# Minibinder swaps against a Treponema TetR-family regulator

Target, a TetR-family transcriptional regulator from Treponema (possibly a single domain): MSDKYHHGDLRNALIEEGIKMINTSGEDSLSMRKLAEKCGVSMAAPYAHFKNKEEMITAIKQYVEEAFTEYLEAAVNKAEADVEARIVALGIAYVSFFIDNPEYFTFLFSRGYVHLNLDFHSSDENIFKPYKLLKDLCTRYFDEKKPGLSDYEKELDIIRIWSSVQGVTSIIFMKNVKWSHDWKEEIKNIII

Starting minibinder, 63 residues: SREERLEEFIERLIEANGGKLTPTLFYQIGLATILFQQAEQYGFDDDDDDDDDFFSFLDFLFF

Predicted structure:
């Protein structure tokens, strides 16, 4: 009980406490001293993992994006090989991830941390990886099922699917909205 | 709070659609949420005057 952290465990604990601070009081509220206090470690311990606040914020963004991306990839890879089934699996996984991790939804989408490039032919290396995963699946879907779409039509379809999944996620957190249907069963009708 | 205002806005979209959650309505809610999440990038900060301007902008777009 007294040994609270191994080295890797402390880094993740600092990241998780950093997410809470940023969600509650914004990026400027992030304090290495307060994180050390919250995690029950020395004032020097966070600096073994992060040089400064800016490096920590970058690491937090990366940590959350990687967790989300890996969750989506696992769900897509487990789904049937059919491209429509994989797009539906991606949508279910998207919503499910944020049901299980609501603090990550707040973090990613309240502070402009999600970088999107909506151009169909973009080669932007910093694009939000979950969006890139959707774009790759949709591109395969268009090639197989809708070979006549223009690039503009493809862009609009991807934006529609992404926005629609966001809409499902937003509704699920609302206390005053009731729905008699199972969103998992209905998501294919919403996005396909 | 800003979040409560967003929830009120979404409830108004649902009500305007007769209380039915349709594919188009999910898309509209997602767009509004994304715009809210990105408001600072469009020149709206979180003070009261900019919040009123932002939600007036959403009203214009969706109503």
């Amino acid at each position: 009980m007294s040994d609270k952290y191994h080295h890797g465990d402390l880094r993740n604990a600092l990241i998780e406490e950093g997410i809470k601070m940023i969600n509650t009081s914004g990026e400027d509220s992030l304090s290495m001293r307060k994180l050390a206090e919250k995690c029950g470690v020395s004032m020097a311990a966070p600096y073994a993992h992060f040089k400064n606040k800016e490096e920590m914020i970058t690491a937090i963004k990366q940590y959350v994006e990687e967790a989300f991306t890996e969750y989506l990839e696992a769900a897509v890879n487990k789904a049937e090989a059919d491209v429509e089934a994989r797009i539906v699996a991606l949508g279910i996984a998207y919503v499910s991830f944020f049901i299980d991790n609501p603090e990550y939804f707040t973090f990613l989408f309240s502070r402009g941390y999600v970088h999107l490039n909506l151009d169909f032919h973009s080669s932007d290396e910093n694009i939000f990886k979950p969006y890139k995963l959707l774009k790759d699946l949709c591109t395969r879907y268009f090639d197989e099922k809708k070979p006549g779409l223009s690039d503009y039509e493809k862009e609009l379809d991807i934006i529609r699917i992404w926005s629609s999944v966001q809409g499902v996620t937003s509704i699920i957190f609302m206390k005053n909205v009731k729905w008699s249907h199972d969103w998992k069963e209905e998501i294919k009708n919403i996005i396909i | 709070s800003r979040e409560e205002r967003l929830e009120e806005f979404i409830e108004r979209l649902i009500e305007a659609n007769g209380g039915k959650l349709t594919p188009t309505l999910f898309y509209q809610i997602g767009l509004a949420t994304i715009l809210f999440q990105q408001a600072e990038q469009y020149g709206f900060d979180d003070d009261d005057d900019d919040d009123d301007d932002f939600f007036s902008f959403l009203d214009f777009l969706f109503f």

The site comprised the target's Phe109 to Leu116 stretch, the helix running from Ile159 to Ile171, the loop from Met174 to Trp179, and nearby Ile190. The binder's first helix lay against the target's Met174, and its second ran along the target helix toward Phe109. All structures and binding effects described here were computed, not measured. Each swap was made in the binder, on the running best at the time.

Mutant 1. G30T replaced a second-helix glycine that only grazed the target's Ser163, Gln166 and Gly167. When G30T was introduced, the predicted complex was far weaker. No reliable docked arrangement emerged. The helices probably approached too closely here to admit a branched side chain.

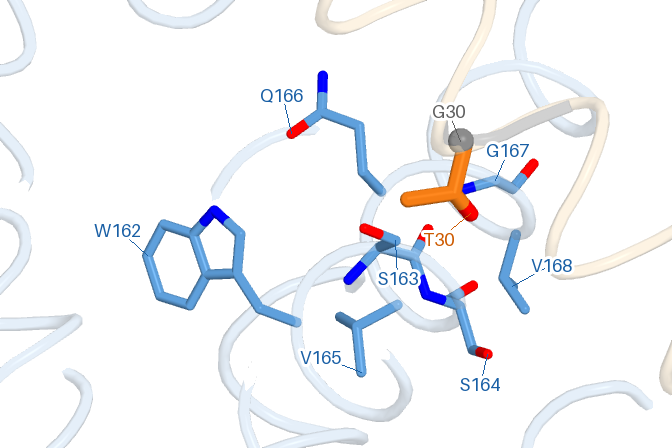
G30T overlaid on the earlier pose near target Ser163, Gln166 and Gly167, with the old side chain gray, the new one orange and target residues blue. Dashes in these pictures mark polar contacts in a single prediction; a bond that most other predictions lack is treated as absent in the text.

Mutant 2. Q41Y changed a glutamine farther along that helix, in faint contact with the target's Gly112. The Q41Y mutant was expected to bind more avidly than the running best, and took its place. Tyr41 made no persistent contact with the target in this model, so the contacts did not explain the gain.

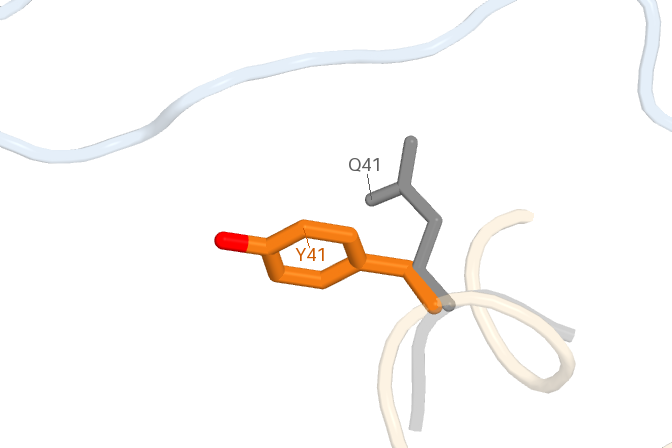
Q41Y, with the old binder overlaid on the new pose and no target residue near enough to draw.

Mutant 3. L31W replaced a leucine that brushed the target's Ile159 and Ser163. It seemed that L31W, placed in the running best, was unfavorable to predicted binding. Trp31 did pack against the target's Leu118 and Ile159, but its bulky ring may have been hard to fit between the helices.

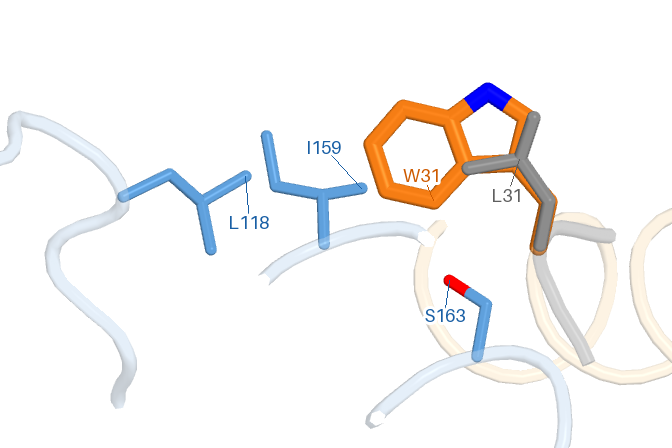
L31W beside target Leu118, Ile159 and Ser163.

Mutant 4. F26L altered a ring nestled among the target's Val168, Ile171, Trp179 and Ile190. Note on F26L: predicted binding went down. Leu26 lost Ile171 but kept the other contacts, suggesting that it filled this hydrophobic pocket less completely.

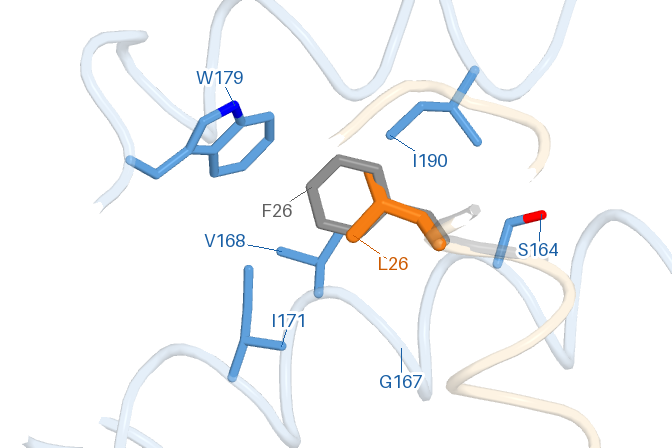
F26L among target Val168, Ile171, Trp179 and Ile190.

Mutant 5. T33K replaced a threonine resting on the target's Gln166. Relative to the running best, T33K made a much poorer predicted binder. Lys33 leaned on the target's Ser170 instead. In the binder's first helix, Glu7 and Glu11 left the target's Met174, while Ile14 moved from Val177 to Met174. The long, charged side chain may have pushed the binder out of position.

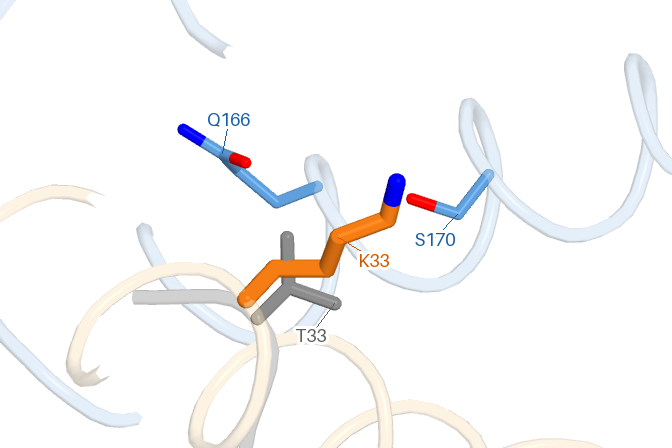
T33K beside target Gln166 and Ser170.

Mutant 6. E40L changed a second-helix glutamate that had no lasting contact with the target. With E40L adopted, the target was predicted to be held more tightly, and this mutant became the running best. Leu40 packed against the target's Ser110. The binder's Ile34 also reached the target's Gln166, and its Tyr42 hydrogen-bonded to His115. Trading a charge for a moderate hydrophobic side chain probably helped this end of the helix settle against the target loop.

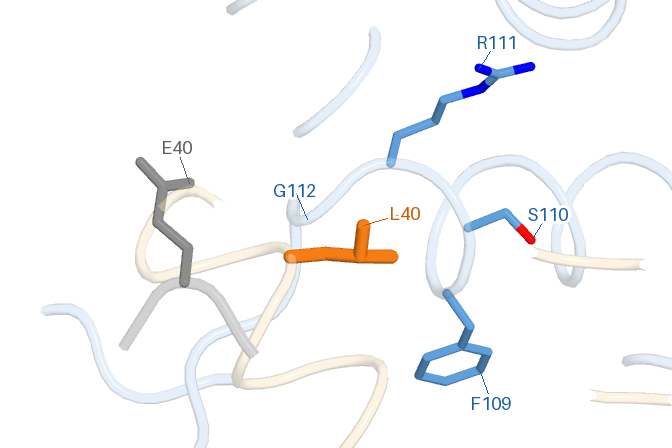
E40L near target Phe109, Ser110 and Arg111, with the old binder overlaid on the new pose.

Mutant 7. Y27D replaced a tyrosine lying against the target's Arg160 and Ser163. When Y27D was introduced, the modelled complex was weaker. Asp27 formed a salt bridge with Arg160 but no longer touched Ser163. The binder's Pro23 also lost the target's Ile190, and its Ile34 lost Gln166. The ion pair apparently could not replace the ring's broad packing surface.

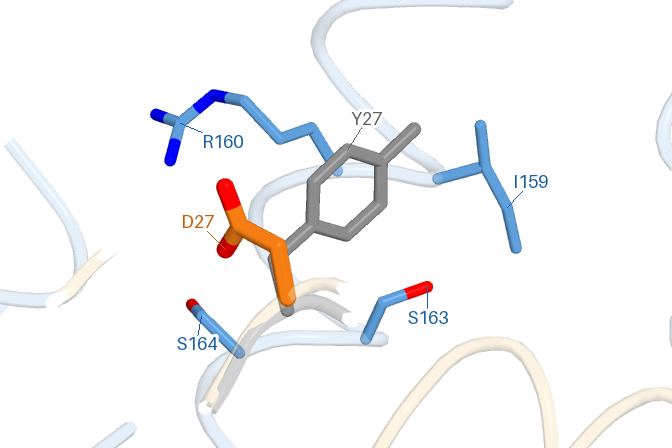
Y27D beside target Arg160 and Ser163.

Mutant 8. I29V shortened an isoleucine that sat on the target's Gly167 and Ile171. The I29V mutant was expected to bind about as well as the running best, and was not carried forward. Val29 kept both partners, so the extra carbon looked dispensable. Nearby contacts shifted: the binder's Leu25 and Phe26 gained some, while its Pro23 and Ile34 lost some.

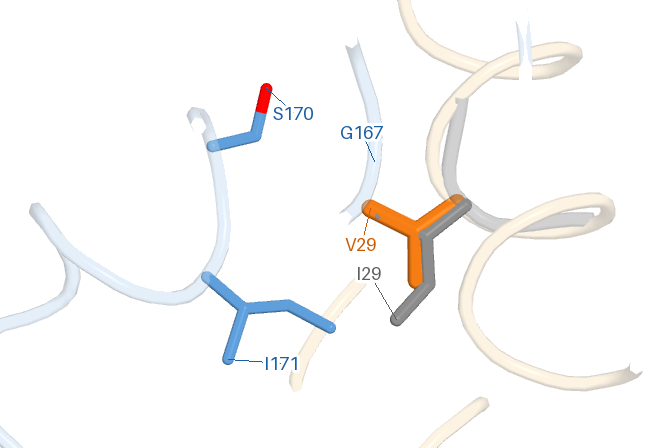
I29V beside target Gly167, Ser170 and Ile171.

Mutant 9. L40Y replaced the newly installed leucine, which touched the target's Ser110. In the models, L40Y seemed unfavorable to binding. Tyr40 reached both Ser110 and Arg111, and the binder's Thr33 gained a hydrogen bond to the target's Ser170. However, the binder's Gln38 lost its hydrogen bond to the backbone of the target's Leu116, perhaps because the ring displaced this end of the helix.

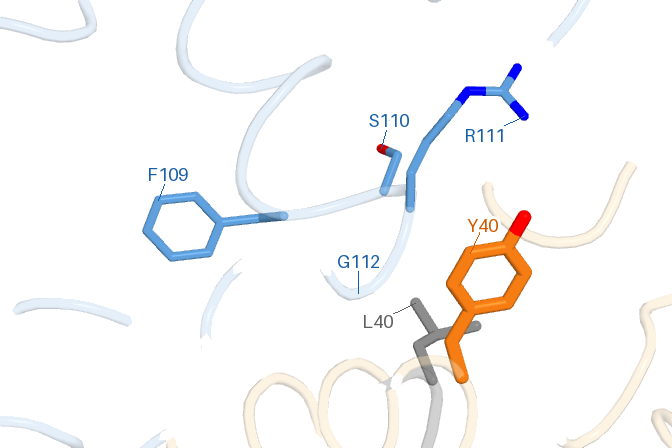
L40Y beside target Ser110 and Arg111.

Mutant 10. F26L was tried again, now with Leu40 present and Phe26 still among the target's Val168, Ile171, Trp179 and Ile190. Note on this F26L: predicted binding stayed about level, and the running best stood. Leu26 retained only Val168 and Trp179, and the binder's Pro23 slipped off Ile190. The contacts did not explain why the swap cost less this time. Any advantage of the ring may have depended on the rest of the binder.

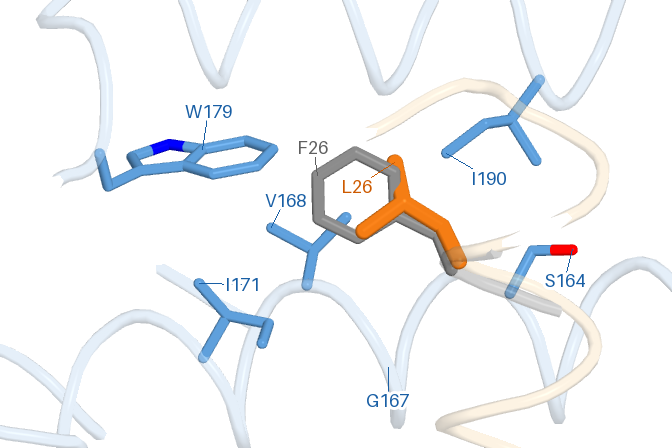
F26L in the Leu40 background, among target Val168, Ile171, Trp179 and Ile190.

Mutant 11. I34F enlarged an isoleucine packed against the target's Trp162, Ser163 and Gln166. Relative to the running best, I34F made a poorer binder by prediction. Phe34 abandoned those partners for Leu116, Leu118 and Ile159. The ring probably did not fit the isoleucine's niche, and its new hydrophobic neighbors did not compensate.

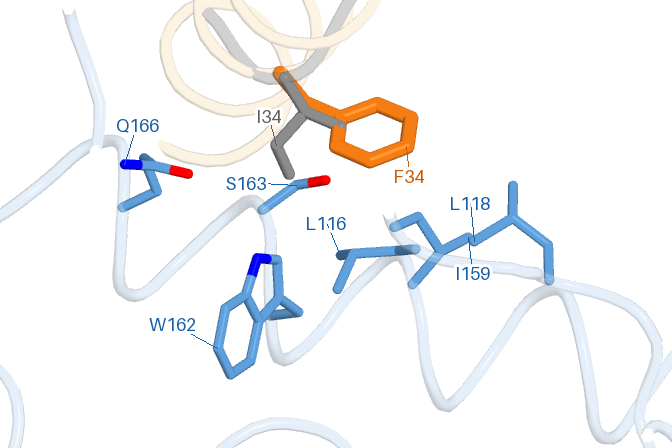
I34F among target Leu116, Leu118, Ile159, Trp162, Ser163 and Gln166.

Mutant 12. Y41F removed the hydroxyl from a tyrosine that by now rested on the target's Gly112 and His115. Were Y41F adopted, the target would be held about equally tightly, according to the models, so Tyr41 stayed. Phe41 made the same contacts, suggesting that the hydroxyl added little.

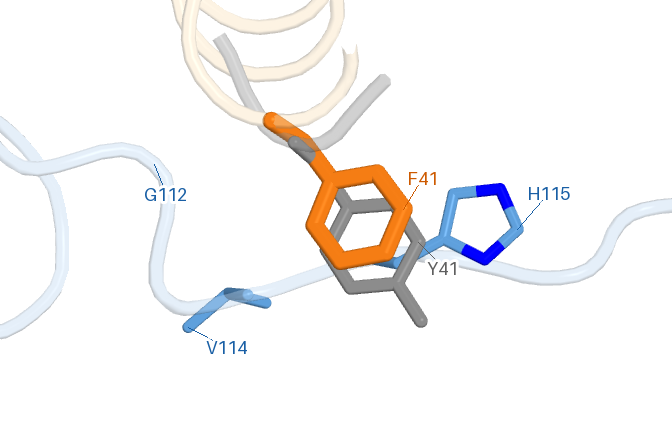
Y41F beside target Gly112, Val114 and His115.

Mutant 13. Y42N replaced a tyrosine that both packed on and hydrogen-bonded to the target's His115. When Y42N was introduced, the computed complex was essentially no different, and the swap was set aside. Asn42 had no stable contact with the target. The tyrosine's interactions therefore seemed to contribute little, and were unlikely to account for the gain from E40L.

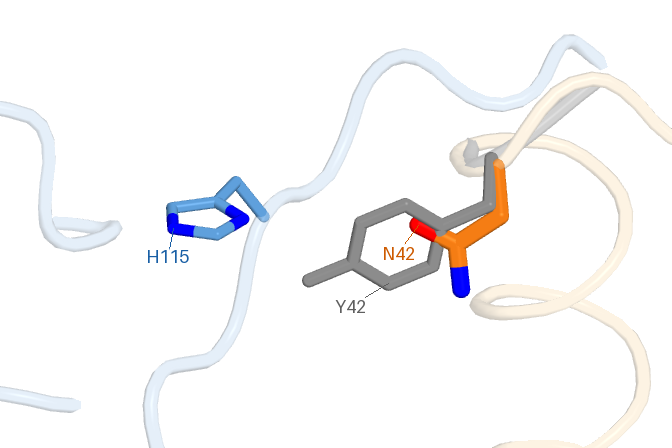
Y42N near target His115.

Mutant 14. Q38F changed the glutamine that hydrogen-bonded to the backbone of the target's Leu116. The Q38F mutant was expected to bind less avidly than the running best. Phe38 packed against Leu116 and Leu118, while the binder's Ile34 lost the target's Gln166. A phenyl ring cannot stand in for an amide's hydrogen bond, and the backbone group may have been left without a partner.

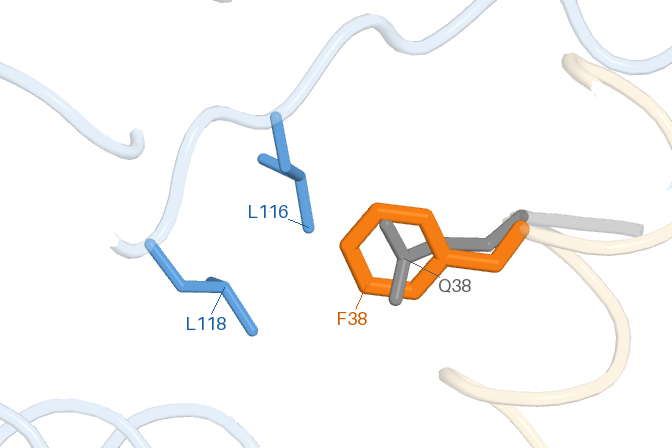
Q38F beside target Leu116 and Leu118.

Mutant 15. L40F returned to the leucine on the target's Ser110. It seemed that L40F, placed in the running best, was strongly unfavorable to predicted binding. Phe40 found no steady partner, and the binder's Gln38 again lost its bond to the target's Leu116 backbone. Together with L40Y, this suggested that aromatic rings fit poorly here and unsettled the neighboring hydrogen bond.

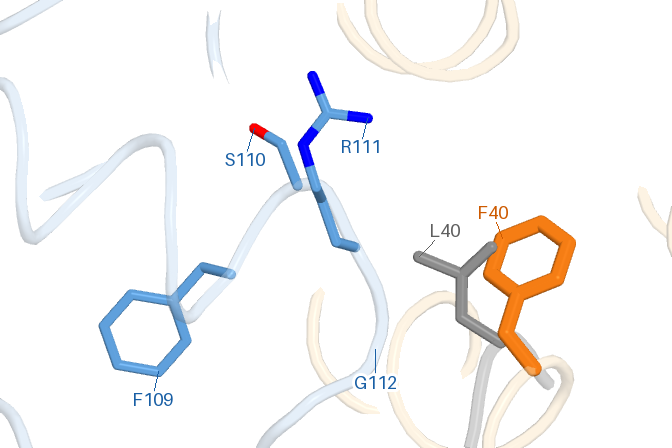
L40F near target Phe109, Ser110 and Arg111.

Mutant 16. I14S replaced a first-helix isoleucine in contact with the target's Val177. Note on I14S: predicted binding fell sharply. Ser14 made no lasting contact, and the binder's Pro23 lost the target's Ile190. The small polar residue probably gave up hydrophobic packing, and may also have loosened the binder's own fold.

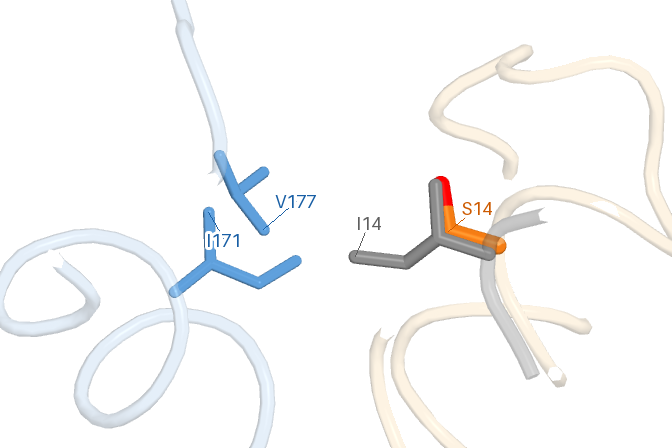
I14S near target Ile171 and Val177.

Mutant 17. G30S revisited the glycine that skimmed the target's Ser163, Gln166 and Gly167. Relative to the running best, G30S made a far poorer predicted binder. As with threonine, the models gave no trustworthy pose. Even serine appeared too large, pointing to a lack of room rather than to branching alone.

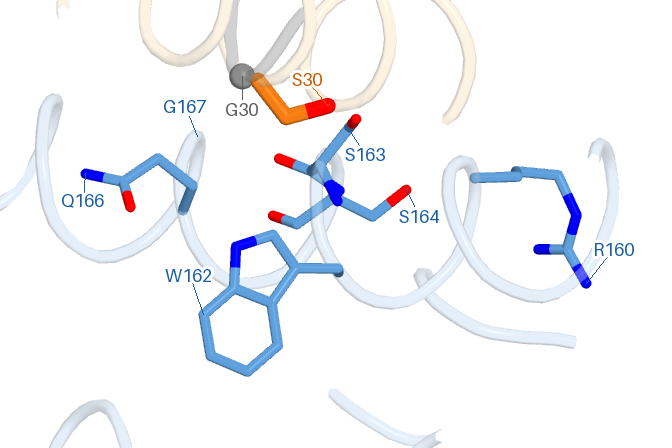
G30S overlaid on the earlier pose near target Ser163, Gln166 and Gly167.

The best design overall was mutant 6, carrying E40L/Q41Y. It was predicted to bind far better than the starting design, and its interface was modelled with confidence.

Final sequence: SREERLEEFIERLIEANGGKLTPTLFYQIGLATILFQQALYYGFDDDDDDDDDFFSFLDFLFF

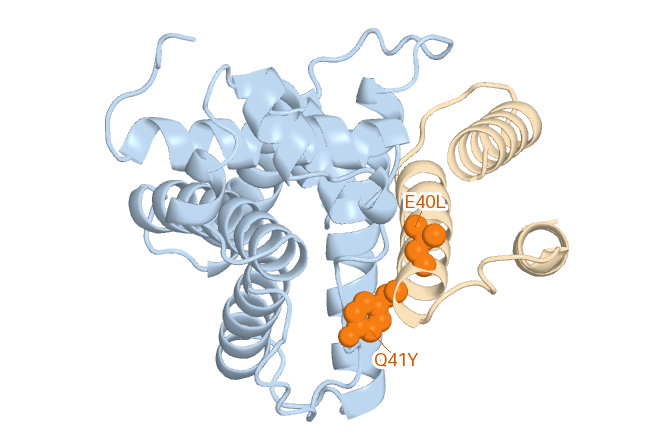
The whole final complex, with the target pale blue, the binder pale orange and the E40L/Q41Y side chains as orange spheres.

For this target, the predictions favored a binder helix lying close against Ser163, Gln166 and Gly167, with glycine at binder position 30 and compact Thr33 and Ile34 beside it. They favored hydrophobic cover for the target's Val168 to Ile190 patch, supplied by the binder's Ile14, Phe26 and Ile29. Valine served equally at 29, while leucine at 26 was tolerated in only one background. The binder's Tyr27 was preferred against the target's Arg160. Along the target's Ser110 to Leu116 loop, the models favored Gln38 for its backbone hydrogen bond, leucine at 40, and tyrosine or phenylalanine at 41, whereas Tyr42 was dispensable.

The predictions argued most strongly against serine or threonine at binder position 30, lysine at 33, serine at 14 and phenylalanine at 40. They also disfavored aspartate at 27 and the aromatic rings tried at 31, 34 and 38, as well as tyrosine at 40, even though these made new contacts.